A tyrosine on one helix of the target, an R3H domain-containing protein from Cyanophyceae, meets both the opening loop and the first helix of a 77-residue minibinder. All structures and outcomes described here are computed predictions, and none has been checked by experiment.

Target sequence: MTDDPIAAGRVWLENVLALGGFKTTVAAIPSPLAEVATGYWLEIQDHSLSREQVNALLANNAQALDALQYLLNATSNLGQPREAQTAFTLELAGYRKARYAQLQEIAQQVARQVLETGQTVEIQSLTAAERRVVHTLVKTLSDRLETFSHGEEPDRRLVVQLKQQEPRALPLA

Starting binder: SWLDDGDDGSDEYIIKKSISSIFVVFAALSPNDKSILNIAQVALSILRKLQKFFPDSKKVKKAIRYFERVVKIYKSR

Backbone model:
Amino acid sequence: MTDDPIAAGRVWLENVLALGGFKTTVAAIPSPLAEVATGYWLEIQDHSLSREQVNALLANNAQALDALQYLLNATSNLGQPREAQTAFTLELAGYRKARYAQLQEIAQQVARQVLETGQTVEIQSLTAAERRVVHTLVKTLSDRLETFSHGEEPDRRLVVQLKQQEPRALPLA
Amino acid sequence: SWLDDGDDGSDEYIIKKSISSIFVVFAALSPNDKSILNIAQVALSILRKLQKFFPDSKKVKKAIRYFERVVKIYKSR
């Protein structure tokens, strides 16, 4: 195993794709959304892939792409302390960028709803990686909000709610 | 969770589902014995790492036995 986890991740992904007949290369870039999630994006070059190959990876809400992402992260990070872990996000044909824009909209809407009504909101149908993204987005939007995951897969959901708030300092009249 | 985020128990389910999702796609697009063997060997590599950290997991143990059988069947072809 190399001392460079980014290069190792790129090589792992290229090798696994090649085993499935996906003959392409992977580019590693620092996360373009560093304020939301640190780590690296691994961009699967799709110009060398057929339409059928791209569609197969993106079918069913990118189930196979998300599976590859999860397995890469598990392989790279298992047994590593938190500070040594590298978070990889897999990109194909703009899918991940579009999905994360959707998650930003969801986070803004949910944060506004909780702040305005005081009522807890639950977000379903997110992957574990997506729950982390939304968690970070909500924290960025307001320090009055907290989130946690609840339930078991596949029904595990992200709970967004108000923190227990300290009383405001009384104004001096 | 292997990311130390308090998500205990979820990783076993997600790993099994993830391997299955990749296996289905790869087998459908390249249904030959070498591709099946290669996918099973990748799955085993991941599962054996997971077993090292969750040695009491029945799901991981069962998945390992399944892919060991796949490797045995397809390695001789």
């Amino acid at each position: 195993m190399t001392d460079d986890p980014i290069a190792a991740g790129r090589v792992w992904l290229e090798n696994v794709l090649a085993l499935g007949g996906f003959k392409t290369t992977v580019a590693a870039i620092p996360s373009p959304l560093a304020e939301v999630a640190t780590g690296y994006w691994l961009e699967i070059q799709d110009h060398s892939l057929s339409r059928e190959q791209v569609n197969a990876l993106l079918a069913n809400n990118a189930q196979a792409l998300d599976a590859l992402q999860y397995l890469l992260n598990a392989t790279s990070n298992l047994g590593q302390p938190r500070e040594a872990q590298t978070a990889f996000t897999l990109e194909l044909a703009g899918y991940r960028k579009a999905r994360y824009a959707q998650l930003q909209e969801i986070a803004q809407q949910v944060a506004r709803q909780v702040l305005e009504t005081g009522q807890t909101v639950e977000i379903q149908s997110l992957t574990a990686a997506e729950r982390r993204v939304v968690h970070t987005l909500v924290k960025t939007l307001s320090d009055r909000l907290e989130t946690f995951s609840h339930g078991e897969e596949p029904d595990r959901r992200l709970v967004v709610q108000l923190k227990q708030q300290e009383p405001r300092a009384l104004p001096l009249a | 969770s292997w990311l130390d985020d308090g998500d205990d128990g979820s990783d076993e389910y997600i790993i099994k589902k993830s391997i299955s999702s990749i296996f289905v796609v790869f087998a459908a697009l390249s249904p030959n014995d070498k591709s099946i063997l290669n996918i099973a060997q990748v799955a085993l590599s991941i599962l054996r790492k997971l077993q090292k950290f969750f040695p009491d997991s029945k799901k991981v143990k069962k998945a390992i036995r399944y892919f060991e059988r796949v490797v045995k069947i397809y390695k001789s072809r």

Each step alters the template, the best binder so far, and is compared with it.

L3G/D7L changes the opening loop, where L3 grazes the target and D7 forms salt bridges with target R131 and R156. Is this favourable for predicted binding?

Prediction: Neutral, so the template stays. Neither new residue holds a contact, which suggests that D7's salt bridges are dispensable here.

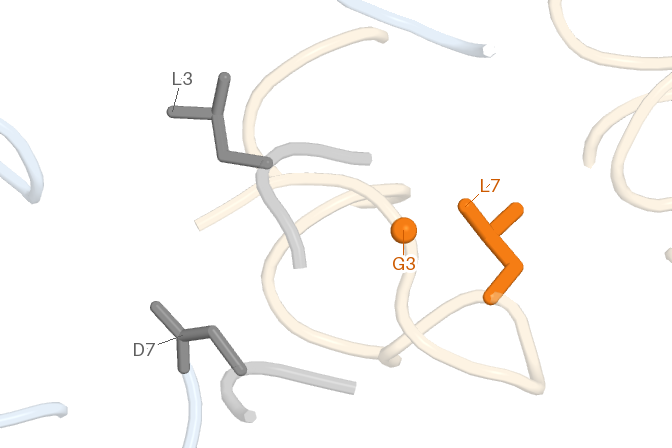
L3G/D7L, with the old binder overlaid on the new pose: old side chains are gray, new ones orange, and target residues blue, though none is near enough to appear here. These views use one predicted model apiece and draw its polar contacts as dashes; a bond that most other predictions lack is treated as absent in the text.

In the first helix, K17 only brushes target Q63. Does K17Q send predicted binding up, down or leave it flat?

Prediction: Flat, and K17 remains. Glutamine finds no steady partner, so this position probably contributes little.

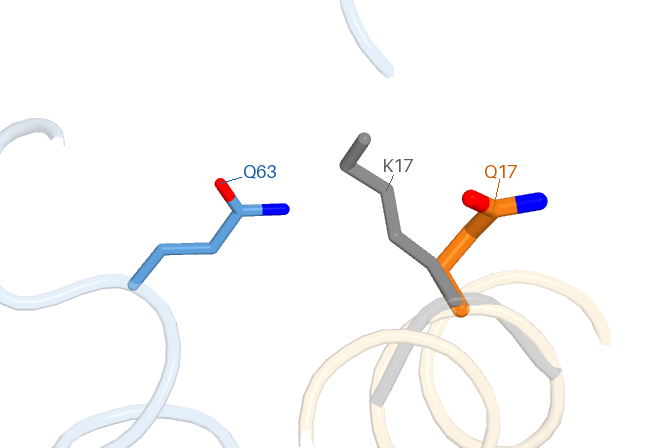
K17Q beside target Q63.

The binder's loop residue W2 lies against target Y70, N73, A74 and N77, with hydrogen bonds to Y70 and Q85. Is W2F expected to bind worse than the template?

Prediction: No, they are comparable, and W2 stays. Phenylalanine rests on target L78 instead, which may offset the lost contacts.

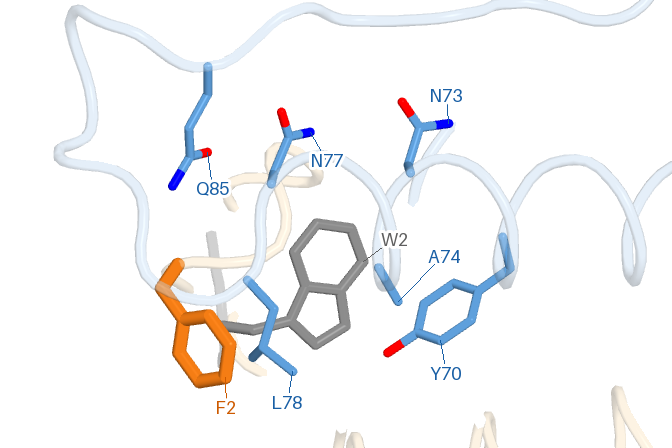
W2F with target Y70, N73, A74, N77, L78 and Q85.

S18A/I22V alters the first helix, where S18 touches target A67 and L71, and I22 touches A67 and L68. Would you call the pair favourable?

Prediction: No, unfavourable, and it is dropped. Both smaller residues keep those partners, while binder D11 loses its hydrogen bond to target Y70. They may fill this hydrophobic surface less snugly, but neither can be blamed alone.

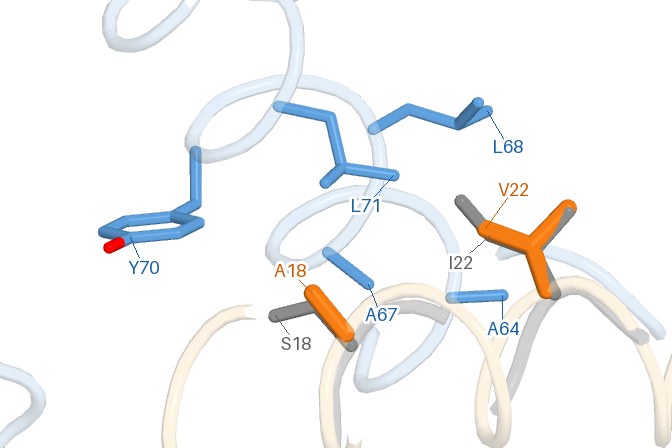
S18A/I22V against target A64, A67, L68, Y70 and L71.

L50, in the second helix, makes only glancing contact with target L78. Up, down or flat: where does L50I take modelled binding?

Prediction: Flat, so it is not adopted. Isoleucine settles against L78 and binder D4 gains a salt bridge to target R82, showing that added contacts need not improve a design.

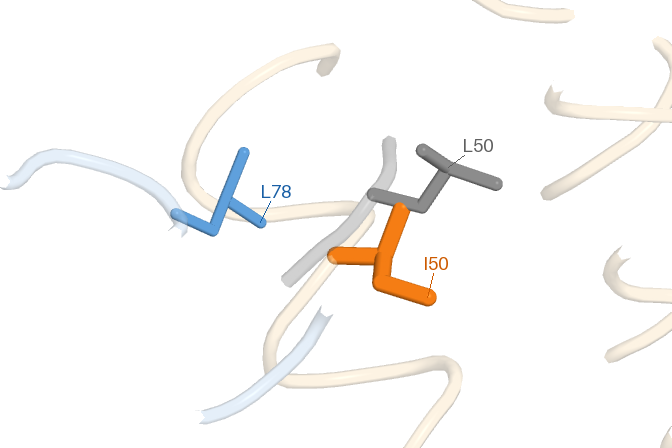
L50I next to target L78.

W2M replaces the loop tryptophan that covers target Y70, N73, A74 and N77. Does it fare worse than the template?

Prediction: Yes, worse, so W2 is retained. Methionine leaves that patch and makes only a backbone hydrogen bond with target R132. Since phenylalanine is tolerated, an aromatic ring may suit this position better than a flexible chain.

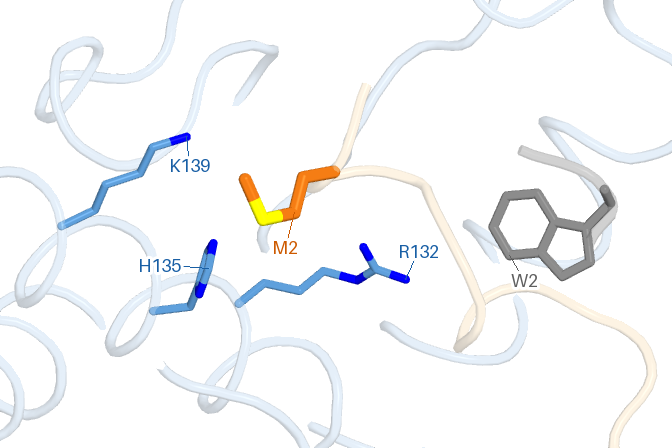
W2M, old binder overlaid on the new pose, with target R132, H135 and K139.

On the first helix, Y13 leans on target E153 and P154, and F26 on V16, G20 and F22. Is Y13E/F26Y a favourable change?

Prediction: No, unfavourable, and neither is kept. E13 loses its hold, perhaps repelled by target E153. Y26 keeps its neighbours, adds target L19 and hydrogen-bonds to the V16 backbone, though burying a hydroxyl may carry a cost. Contacts with target Y70 and R156 also lapse elsewhere, leaving the cause unresolved.

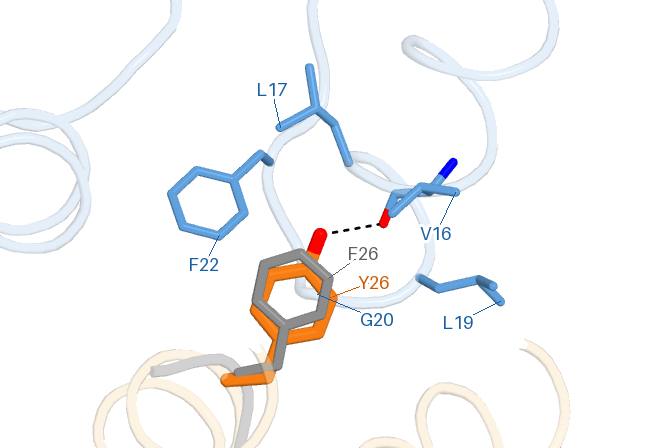
F26Y among target V16, L17, L19, G20 and F22.

D5P/F53V changes a loop aspartate with no lasting contact and a second-helix phenylalanine that touches target L78 and G79. Does predicted binding rise, fall or hold?

Prediction: It rises, and this becomes the template. P5 meets target H135, while V53 has no steady partner. Binder W2 gains target A87 and binder D4 pairs with target R131, although the D11 bond to target Y70 goes. Proline may stiffen the loop usefully, but the two changes are not tested apart.

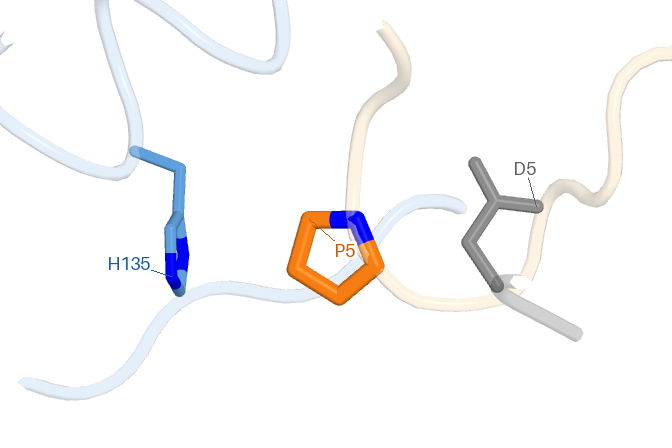
D5P, old binder overlaid on the new pose, near target H135.

Loop residue D4 now forms a salt bridge with target R131, touches R132 and hydrogen-bonds to S149. Is D4R worse than the template?

Prediction: Yes, worse, and D4 stays. Arginine holds no contact, and binder P5 leaves target H135. Repulsion from the target's arginines is the likely reason.

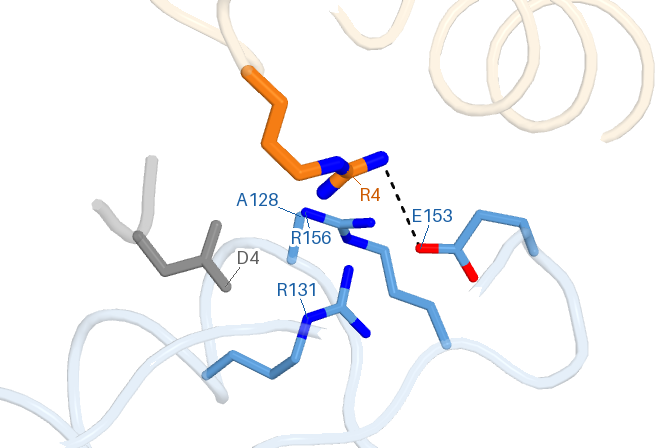
D4R, old binder overlaid on the new pose, with target A128, R131, E153 and R156.

In the same loop, W2 spans target Y70, N73, A74, N77 and A87. Could you say whether W2T is favourable?

Prediction: No, it is strongly unfavourable and is discarded. Threonine makes no lasting contact, binder D4 loses its bond to target S149, and binder P5 comes off target H135. The large ring plausibly anchors the whole loop.

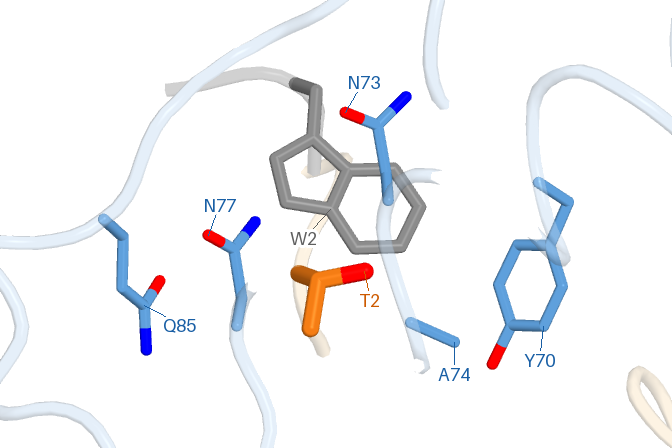
W2T, old binder overlaid on the new pose, with target Y70, N73, A74, N77 and Q85.

At the binder's tip, S1 hydrogen-bonds to target R82 and has a backbone hydrogen bond with R132. Is expected binding up, down or flat with S1T?

Prediction: Flat, leaving the template unchanged. Threonine keeps the backbone bond and rests against R82 instead of bonding to it, apparently an even trade.

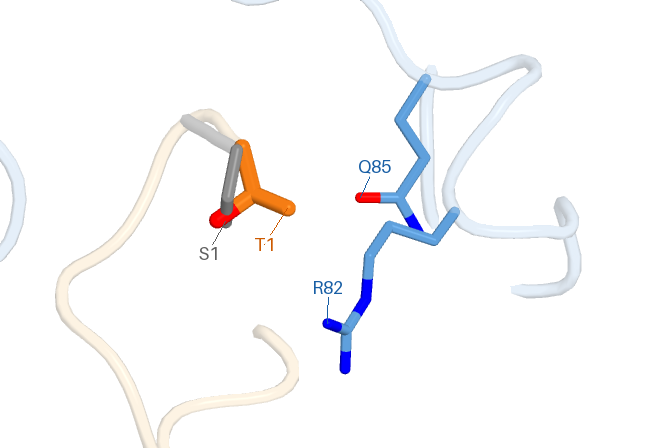
S1T with target R82 and Q85.

In the first helix, D11 now skims target Y70 and E153, while Y13 lies on E153 and P154. Does D11W/Y13F fall behind the template?

Prediction: No, they are comparable, and the template stands. W11 merely grazes target Y70, and F13 keeps E153 but not P154. The tryptophan's bulk seems to go unused, and the tyrosine's hydroxyl may be unnecessary.

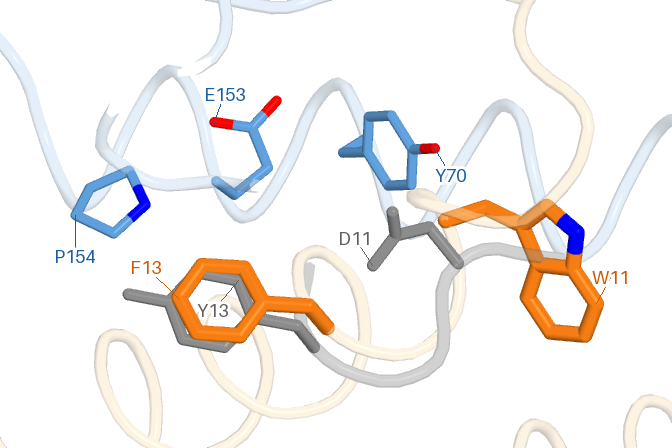
D11W/Y13F with target Y70, E153 and P154.

W2F/Q51E changes the loop tryptophan on the target's Y70 patch and a second-helix glutamine with no steady partner. Is the combination favourable?

Prediction: No, unfavourable, so it is set aside. F2 touches target Y70, N73 and A74 but misses N77 and A87, and E51 stays unengaged. The smaller ring or the added charge could be responsible, and W2F alone is neutral on the earlier template.

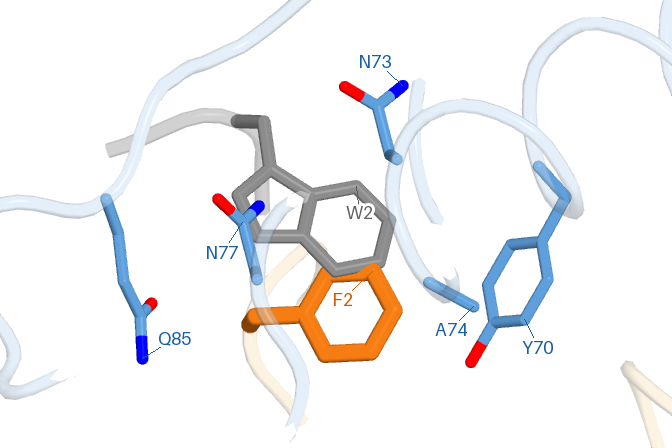
W2F, old binder overlaid on the new pose, with target Y70, N73, A74, N77 and Q85.

From the second helix, K49 hydrogen-bonds to the backbone of target T75. Which way, if any, does K49I move predicted binding?

Prediction: Down, so K49 stays. Isoleucine touches target L78, while binder W2 shifts from target N73, N77 and A87 toward L78. Losing the lysine's hydrogen bond, which a hydrocarbon side chain cannot replace, probably matters.

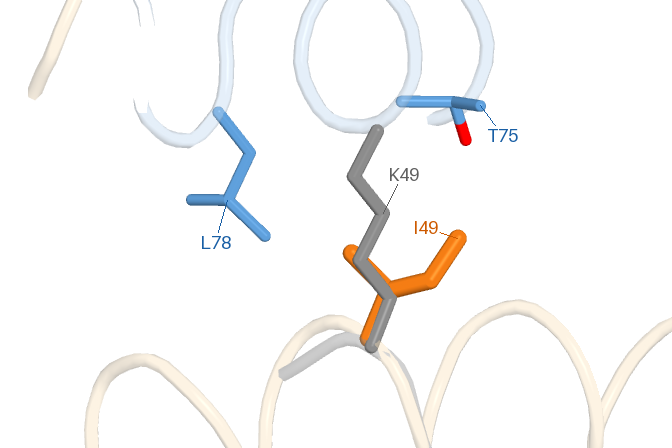
K49I beside target T75 and L78.

S35, also in the second helix, scarcely reaches target L19. Is S35T expected to bind worse than the template?

Prediction: No, it is far better and becomes the template. Threonine has no steady target contact. Elsewhere, binder I46 gains target T75, binder L29 loses target A56, and binder D7 no longer sits near the like charge of target E153. These shifts do not clearly explain so large a gain.

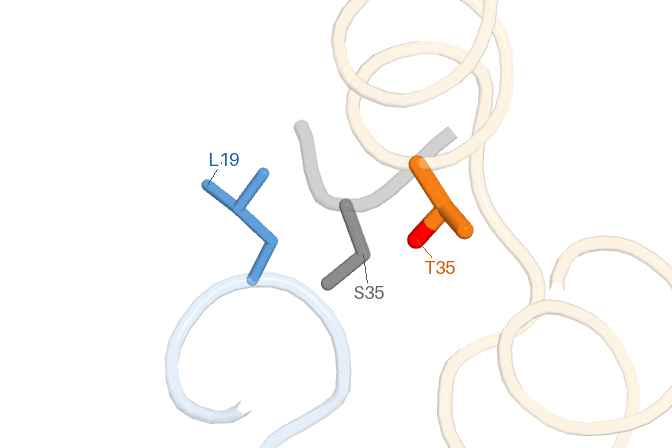
S35T near target L19.

L29, on the first helix, sits against target F22 and E52. Is L29F favourable for modelled binding?

Prediction: Yes, favourable, and it is carried forward. Phenylalanine keeps both partners and adds target Q53 and A56, while binder S30 settles against target G20. The broader ring probably covers this patch more fully.

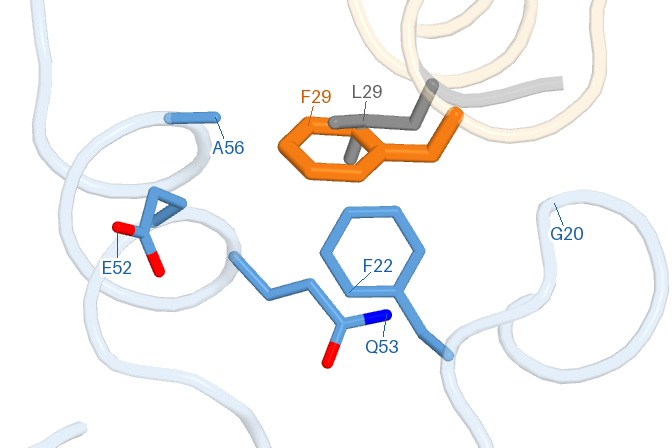
L29F with target G20, F22, E52, Q53 and A56.

The best design overall carries D5P/L29F/S35T/F53V. It is predicted to bind far better than the starting binder, and its interface is modelled with confidence.

Final binder: SWLDPGDDGSDEYIIKKSISSIFVVFAAFSPNDKTILNIAQVALSILRKLQKVFPDSKKVKKAIRYFERVVKIYKSR

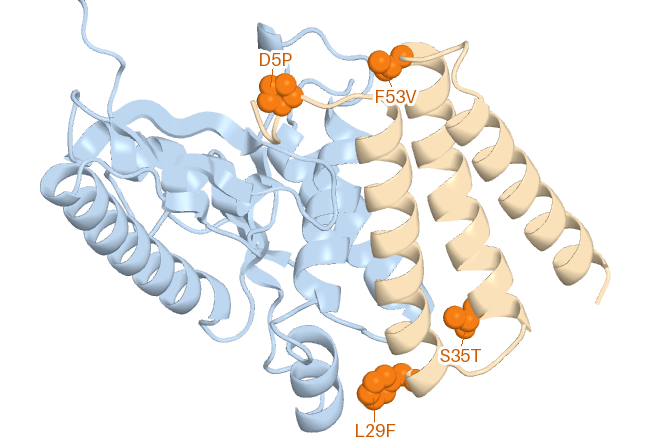
The whole final complex, with the target pale blue, the binder pale orange and side chains that differ from the start as orange spheres.

What, then, does this target want from a binder? The predictions favour a largely hydrophobic first-helix face: binder S18, I19 and I22 over target A67, L68 and L71, and phenylalanines at 26 and 29 around target F22. In the loop, they favour tryptophan at 2 against target Y70 and an acidic residue at 4 facing target R131 and R156. In the second helix, they favour lysine at 49 to bond with target T75 and, for unclear reasons, threonine at 35. Binder P5 and V53 are supported only as a pair.

The changes to avoid are small or flexible replacements for W2, a positive charge at 4 and isoleucine at 49. S18A/I22V, Y13E/F26Y and W2F/Q51E are also disfavoured, though only as combinations.